Client: My target is a DUF1835 domain-containing protein from Paenibacillaceae: MLHIVNGDSVAEKLRQGIVQGDVLVWREAYPHGPVFLDPAAGGNRDIRARYLEQTMGIPYQEYLRNSEEQEKTLAGFHQYEEIILWFEHDLFDQTMLCFLLDWFSKQDLSKTKLSLLCIGEYPGIEPFRGLGQLSLEQMETLSGTWKSIGAQELELGQAFWQAYTSGAPELLQQLLSRDTSALPFAQEAFRLHLSRFPSII

My starting nanobody is: QVQLVESGGGLVQAGGSLRLSCAASGITLNPFDNAWYRQDPGKQRALVARIDIFGRLDYDDSVKGRFTISRDNAKNTVHLQMNSLKPEDTAVYYCNAGNDNWGRNYWGQGTQVTVSS

The predicted pose of the binder on its target:
Amino acid sequence: MLHIVNGDSVAEKLRQGIVQGDVLVWREAYPHGPVFLDPAAGGNRDIRARYLEQTMGIPYQEYLRNSEEQEKTLAGFHQYEEIILWFEHDLFDQTMLCFLLDWFSKQDLSKTKLSLLCIGEYPGIEPFRGLGQLSLEQMETLSGTWKSIGAQELELGQAFWQAYTSGAPELLQQLLSRDTSALPFAQEAFRLHLSRFPSII
Amino acid sequence: QVQLVESGGGLVQAGGSLRLSCAASGITLNPFDNAWYRQDPGKQRALVARIDIFGRLDYDDSVKGRFTISRDNAKNTVHLQMNSLKPEDTAVYYCNAGNDNWGRNYWGQGTQVTVSS
């Protein structure tokens, strides 16, 4: 089993024995800087690496190495019977989710089950900011609660990723007029994106 | 080289006010959650106030209504306005800039706040 997570806080807790299998932190935050339909193509990694070094203090070579390593791990997905995506309701996590859904939509998933744990709330926590707020005991209650990703989720995630990376806000607006219930948090997240940035590129 | 530098600490009488400032170099603050933590003698650092990348605010219950966190993107600074100070507010205060997606967590050196009765 492979668990793909949004950051170190979730990964550290999962590695304490709450779940079985390997843990991959998807080390990205696509709303930070220029984004591309295929982040690995051409010089796209270099463009992001320069931006992130200047703004986030992430060394250029560290980003390149980490980006290549996590993509190699992702490309090895077929060795796993099940993959669990752990993401939250915000724009940063929804763009990571849509990237992964687009990527997986192009793969042979006949031997690998894809599932999603995506929450926007947890009983007794108000306001809920993310999985990092959860104690180890609270995080354990989420184990096994994930839901299968099917063709509807894959198609919708692909559509959002393509529209998001296109730099054309009207494409996102068109998607937001569709039934997006297969990805229940995408509607609010991408509306927030449209309100923040007149241009994606 | 990333640096966070706190200023504005010092000695103040109970009921008084202080404004803590944190200046960042080597990063821009707005892609980070920015926070103030405090450390009491013999204890672990505890969250006092946070402003996230979306501008959402979190405060420890003991400071709600008295402290206000804010961010100045033009100056690349984060601030903590501390009003109605109490002796129990005495601690070392640390500026923090964190981003869990990138595994980055930067800390200042701390500034002492002392509230006398």
């Amino acid at each position: 089993m492979l668990h793909i997570v949004n950051g170190d806080s979730v990964a550290e807790k999962l590695r304490q024995g709450i779940v079985q299998g390997d843990v991959l932190v998807w080390r990205e935050a696509y709303p930070h800087g220029p984004v591309f339909l295929d982040p690995a193509a051409g010089g796209n990694r270099d463009i992001r690496a320069r931006y992130l070094e200047q703004t986030m203090g992430i060394p250029y070579q560290e980003y390149l190495r980490n980006s290549e390593e996590q993509e190699k791990t992702l490309a090895g997905f077929h060795q796993y019977e099940e993959i669990i995506l752990w993401f939250e309701h915000d724009l940063f996590d929804q763009t990571m989710l849509c990237f992964l859904l687009d990527w997986f939509s192009k793969q042979d998933l006949s031997k690998t089950k894809l599932s999603l744990l995506c929450i926007g709330e947890y009983p007794g926590i108000e306001p809920f900011r993310g999985l990092g707020q959860l104690s180890l005991e609270q995080m354990e209650t989420l184990s096994g609660t994930w839901k299968s990703i099917g063709a509807q989720e894959l198609e919708l995630g692909q559509a959002f990723w393509q529209a998001y990376t296109s730099g054309a806000p009207e494409l996102l607006q068109q998607l937001l007029s569709r039934d997006t219930s297969a990805l229940p948090f995408a509607q609010e997240a991408f509306r927030l994106h449209l309100s923040r940035f007149p241009s994606i590129i | 080289q990333v640096q966070l530098v706190e200023s504005g600490g010092g000695l103040v009488q109970a009921g008084g006010s202080l404004r803590l400032s944190c200046a960042a170099s080597g990063i821009t603050l707005n892609p980070f959650d920015n926070a103030w933590y405090r450390q009491d003698p013999g204890k672990q650092r505890a969250l006092v106030a946070r402003i996230d990348i979306f501008g959402r605010l979190d405060y420890d219950d003991s400071v709600k209504g008295r402290f206000t966190i804010s961010r100045d993107n033009a100056k690349n600074t984060v601030h903590l306005q501390m009003n109605s100070l109490k002796p129990e507010d005495t601690a070392v205060y640390y500026c923090n800039a964190g981003n869990d997606n990138w595994g980055r967590n930067y800390w200042g050196q701390g500034t002492q706040v002392t509230v006398s009765s």

Where do they meet?

Consultant: Numbering each chain sequentially, the binder's CDR1 covers the target helix bearing Thr55 and Met56. CDR2 reaches target Phe92 and Arg129, while CDR3 runs from target Ser9 past Arg27 to Ile58 and Glu62. All structures and outcomes here are computed, not measured. Each step mutates the reference, meaning the best binder so far.

Client: Does leucine in place of Pro31, with threonine in place of Leu57, strengthen the hold?

Consultant: Yes, predicted binding strengthens, making this the reference. Leu31 keeps proline's contacts with target His32 and Met56 and adds Thr55, while Thr57 loses a backbone hydrogen bond to target Arg129. Leucine's longer nonpolar reach may explain the gain.

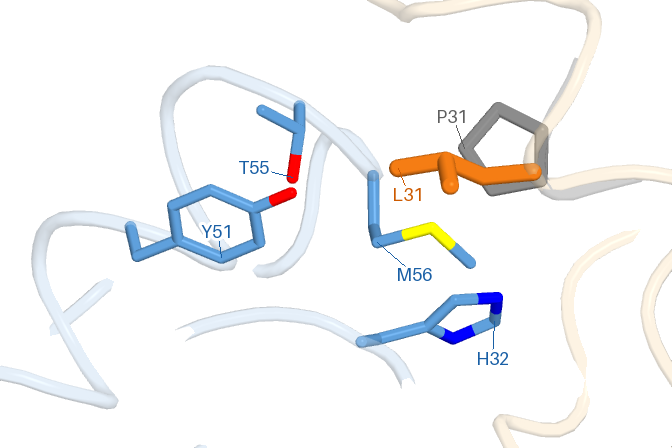
Leucine in place of Pro31 near target His32, Thr55 and Met56, with the old side chain gray, the new orange and the target blue. Here and below, any dashes link polar atoms that lie close in one sampled model; the text counts only contacts that most of the models share.

Client: Is histidine in place of Gly26, with glutamine in place of Gly103, a gain for affinity?

Consultant: No, predicted affinity falls. Position 26 stays peripheral. Gln103 hydrogen-bonds to target Asp8, but binder Asp100 and Asn101 lose contacts with target Gly7 and Asn6, suggesting a disturbed CDR3.

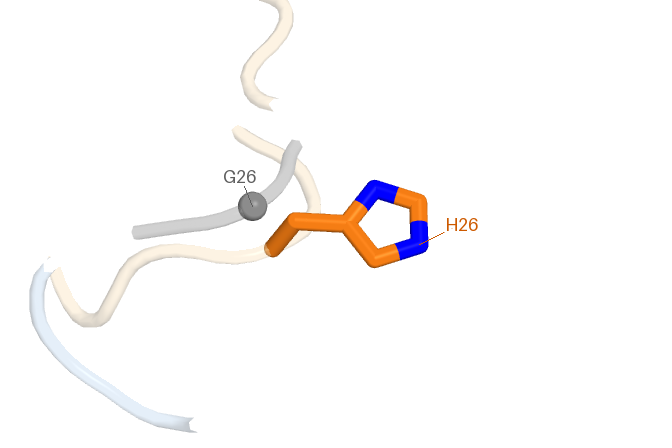
Histidine in place of Gly26, with no target residue close enough to draw.

Client: Rate lysine in place of Gly103, with methionine in place of Tyr106.

Consultant: Most likely very harmful. Lys103 forms a salt bridge with target Asp8 but also approaches the target's positive Arg27. Met106 lacks the hydroxyl that hydrogen-bonds tyrosine to the backbone of target Met56.

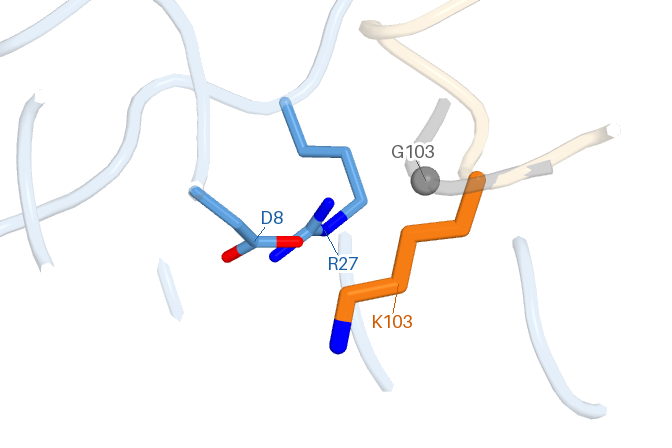
Lysine in place of Gly103, beside target Asp8 and Arg27.

Client: I only have budget for improvements. Does methionine in place of Ile27, with leucine in place of Phe32, qualify?

Consultant: It doesn't; predicted binding drops sharply. Ile27 rests against target Thr55 and Met56, whereas methionine only grazes Thr55. Leu32 still meets target Met56, though losing the ring may weaken support for the loop.

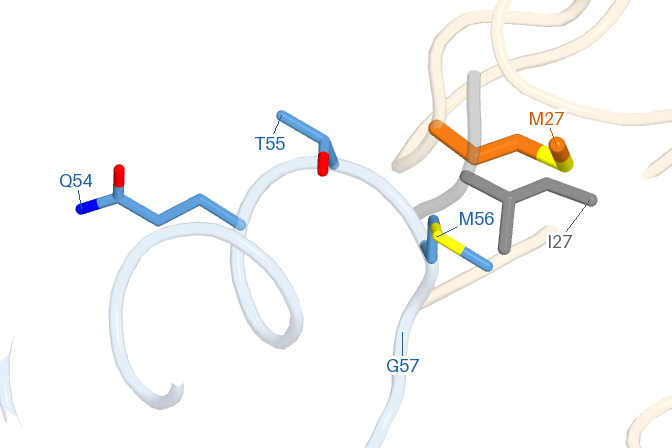
Methionine in place of Ile27, near target Thr55 and Met56.

Client: Predict the consequence of serine in place of Gly26, with asparagine in place of Asp58.

Consultant: Probably weaker engagement. Serine adds no firm contact, and neutral Asn58 gives up the salt bridge to target Arg129, a plausible cause.

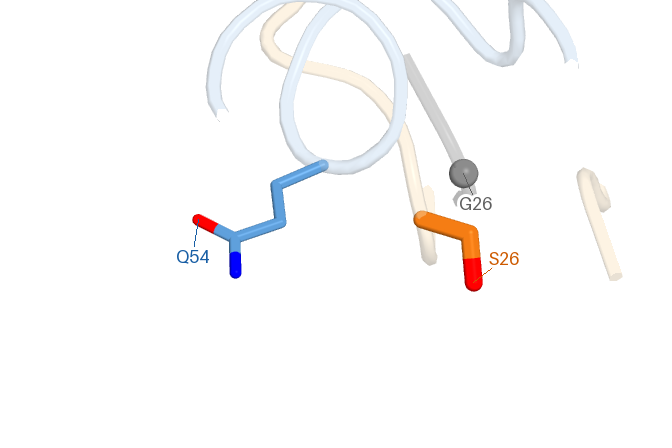
Serine in place of Gly26, near target Gln54.

Client: Does serine in place of Gly26 strengthen the hold alongside glutamine in place of Gly103?

Consultant: No, modelled binding weakens. Ser26 remains marginal, and Gln103 again bonds to target Asp8 while binder Asp100 leaves target Gly7. Either glycine may permit a backbone shape that other residues strain.

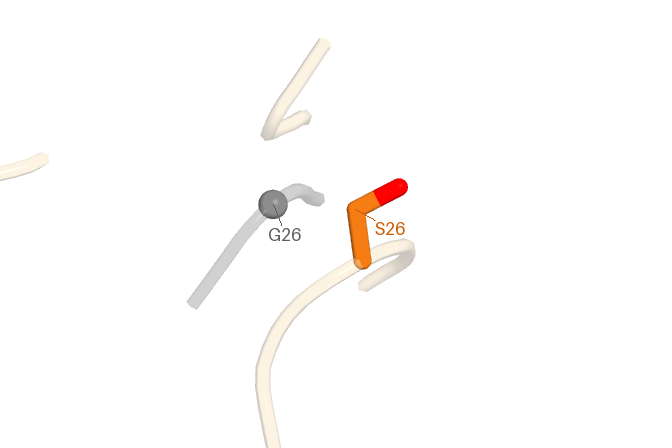
Serine in place of Gly26, with no target residue within drawing range.

Client: Is serine in place of Thr28, with glutamate in place of Asp58, an affinity gain?

Consultant: No, computed affinity declines. Ser28 retains the backbone hydrogen bond with target Thr55, and Glu58 the salt bridge with target Arg129. Binder Phe54 slips off target Asp90, but the contacts offer no clear explanation.

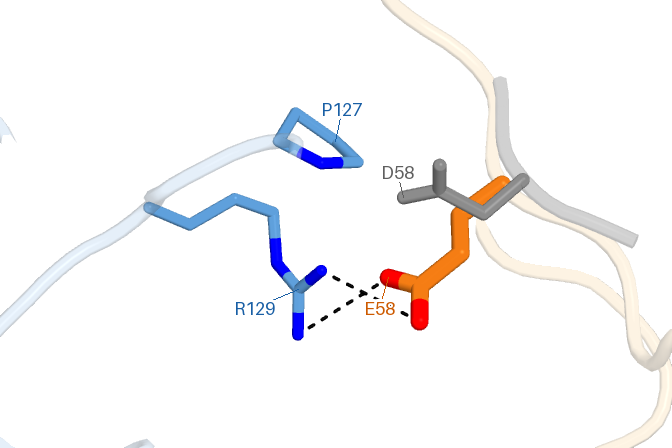
Glutamate in place of Asp58, near target Pro127 and Arg129.

Client: How would you rate leucine in place of Ile27, with methionine in place of Tyr106?

Consultant: Very harmful, most likely. Leu27 keeps target Met56 but loses Thr55, and Met106 again makes no lasting contact. Both steps removing Tyr106 fare badly, suggesting its hydrogen bond or ring matters.

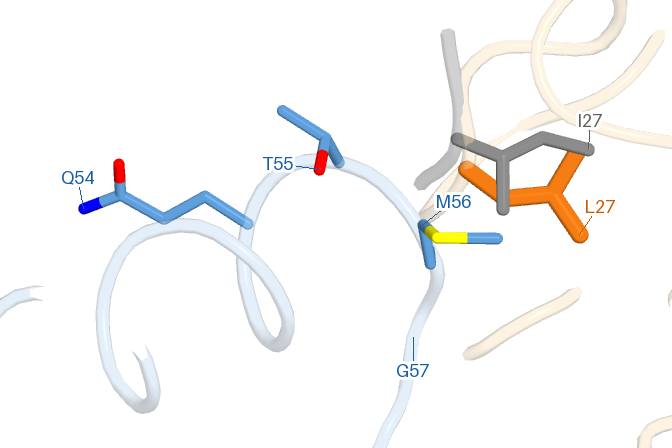
Leucine in place of Ile27, near target Thr55 and Met56.

Client: Does methionine in place of Phe54, with aspartate in place of Arg56, earn my budget?

Consultant: It doesn't; predicted binding is flat. Met54 trades target Asp90 and Phe92 for Leu192. Asp56 removes a positive charge beside target Arg129 but hardly reaches it, and binder Asp58 loses its salt bridge. These effects may cancel.

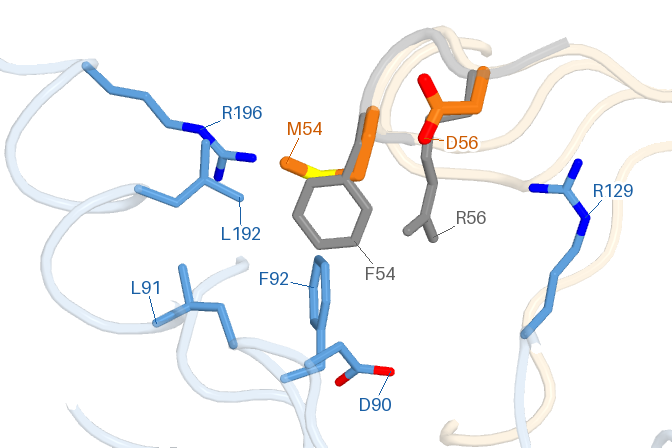
Methionine in place of Phe54 and aspartate in place of Arg56, near target Phe92, Arg129 and Leu192.

Client: What follows from leucine in place of Ile27, with threonine in place of Ile53?

Consultant: Probably no change in engagement. Leu27 again loses target Thr55, while Thr53 preserves contact with target Phe92. Leucine thus looks tolerable, pointing to Met106 for the earlier drop.

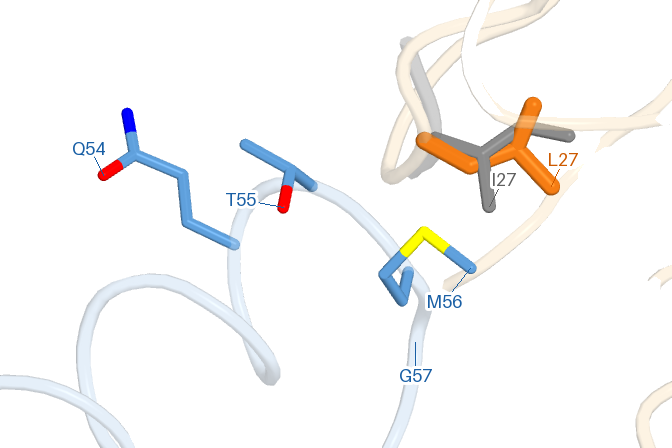
Leucine in place of Ile27, alongside target residues Gln54 to Gly57.

Client: Does isoleucine in place of Thr28, with valine in place of Ile53, tighten the hold?

Consultant: Yes, predicted binding strengthens, and this becomes the reference. Ile28 keeps the backbone hydrogen bond to target Thr55 and adds nonpolar packing against it, the likelier source of the gain. The smaller Val53 still reaches target Phe92.

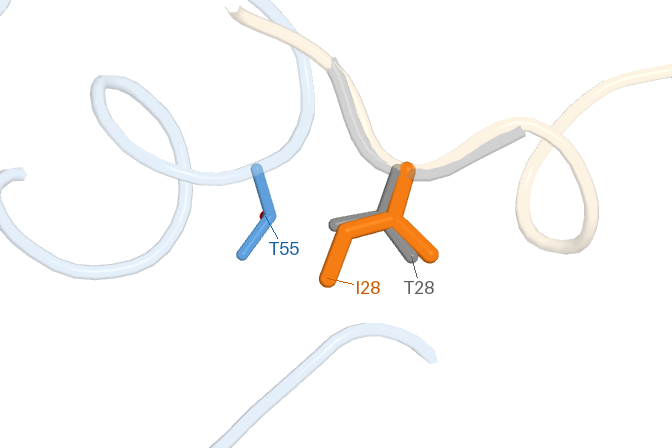
Isoleucine in place of Thr28, beside target Thr55.

Client: Is phenylalanine in place of Asn99, with leucine in place of Arg104, a gain for affinity?

Consultant: Yes, computed affinity improves, so both mutations join the reference. Asn99 touches only target Met56; the ring adds Ala29, His32 and Phe92. Leu104 sacrifices a salt bridge with target Glu62 but covers Met56 as well as Ile58. Binder Asn101 also gains hydrogen bonds to the backbone of target Trp26 and Glu28. Burying this largely nonpolar patch apparently outweighs the lost charge pair.

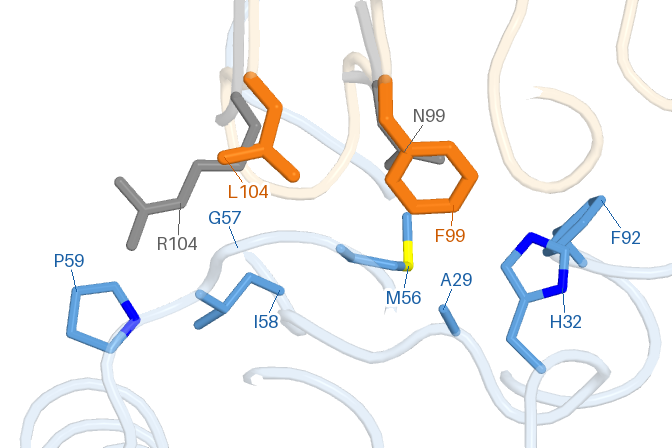
Phenylalanine in place of Asn99 and leucine in place of Arg104, near target His32, Met56, Ile58 and Phe92.

Client: Rate glutamine in place of Leu31, with methionine in place of Asp100.

Consultant: Harmful, most likely. Gln31 adds a hydrogen bond to target His32 but loses packing on Thr55. Met100 abandons aspartate's hydrogen bond to target Ser9. Either mutation could be responsible.

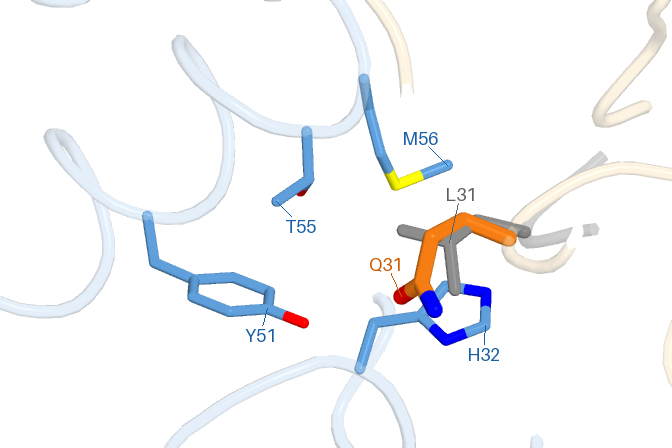
Glutamine in place of Leu31, near target His32, Thr55 and Met56.

Client: Is leucine in place of Ile28, with methionine in place of Phe99, worth funding?

Consultant: No, expected binding goes down. Leu28 keeps the same hold on target Thr55, but Met99 misses target His32, and binder Asn101 loses hydrogen bonds to target Asn6 and Trp26. The rigid ring may seat CDR3 better than a flexible chain.

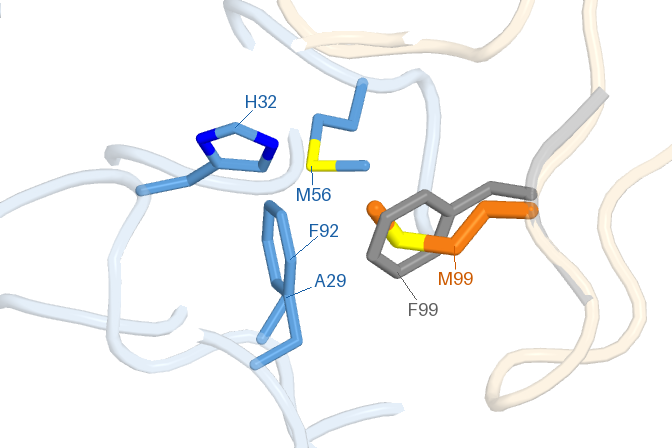
Methionine in place of Phe99, among target Ala29, His32, Met56 and Phe92.

Client: Predict the effect of methionine in place of Phe54, with glutamate in place of Asp100.

Consultant: Engagement probably stays level. Phe54 by now touches target Asp90, Leu91, Phe92, Leu192 and Phe197, yet methionine keeps only Leu192. Glu100 loses the hydrogen bond to target Ser9. The contacts don't explain why this costs so little.

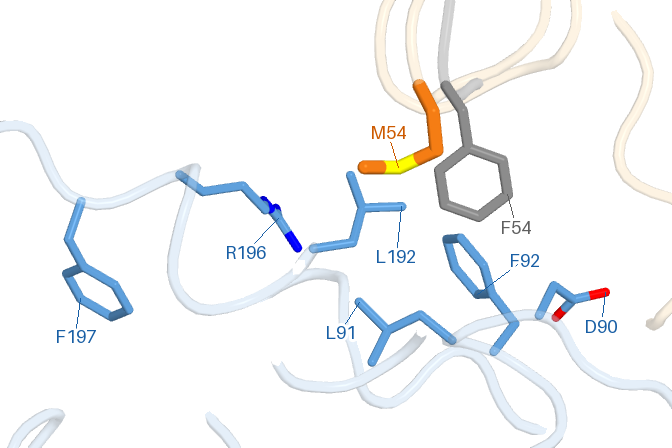
Methionine in place of Phe54, near target Phe92, Leu192 and Phe197.

Client: Does glutamate in place of Arg56, with phenylalanine in place of Leu104, strengthen the hold?

Consultant: No, predicted binding weakens. Glu56 turns repulsion with target Arg129 into a salt bridge, but Phe104 keeps only target Ile58, losing Met56. Binder Asn101 also loses its bonds to target Trp26 and Glu28, so the bulkier ring may displace CDR3.

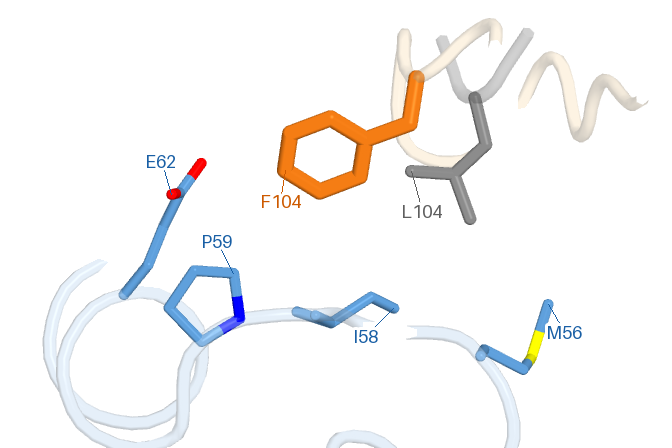
Phenylalanine in place of Leu104, near target Met56, Ile58 and Glu62.

Client: Which design comes out best?

Consultant: The reference carrying Ile28, Leu31, Val53, Thr57, Phe99 and Leu104. Its modelled interface is confident, and it is predicted to bind far better than the start: QVQLVESGGGLVQAGGSLRLSCAASGIILNLFDNAWYRQDPGKQRALVARIDVFGRTDYDDSVKGRFTISRDNAKNTVHLQMNSLKPEDTAVYYCNAGFDNWGLNYWGQGTQVTVSS

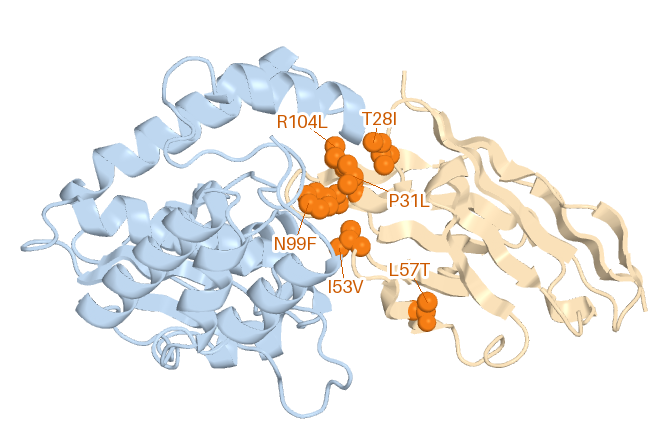
The final complex, with the target pale blue, the binder pale orange and the mutated side chains as orange spheres.

Client: So what does this target want?

Consultant: The predictions favor nonpolar coverage around target Thr55 and Met56, extending to His32, Ile58 and Phe92. On the binder, that means branched aliphatic residues at 27, 28, 31 and 104, and phenylalanine at 99. They also favor keeping Phe32, Tyr106 for the backbone of target Met56, and Asp58 for target Arg129. Binder Asn101 and Trp102 grip the region around target Arg27, though neither is varied here. Positions 53 and 54 look more forgiving.

They disfavor replacing binder Gly26 or Gly103, putting methionine at 27, 99 or 106, and trading snug packing for an extra hydrogen bond or salt bridge. Because the mutations come in pairs, each individual preference remains an inference.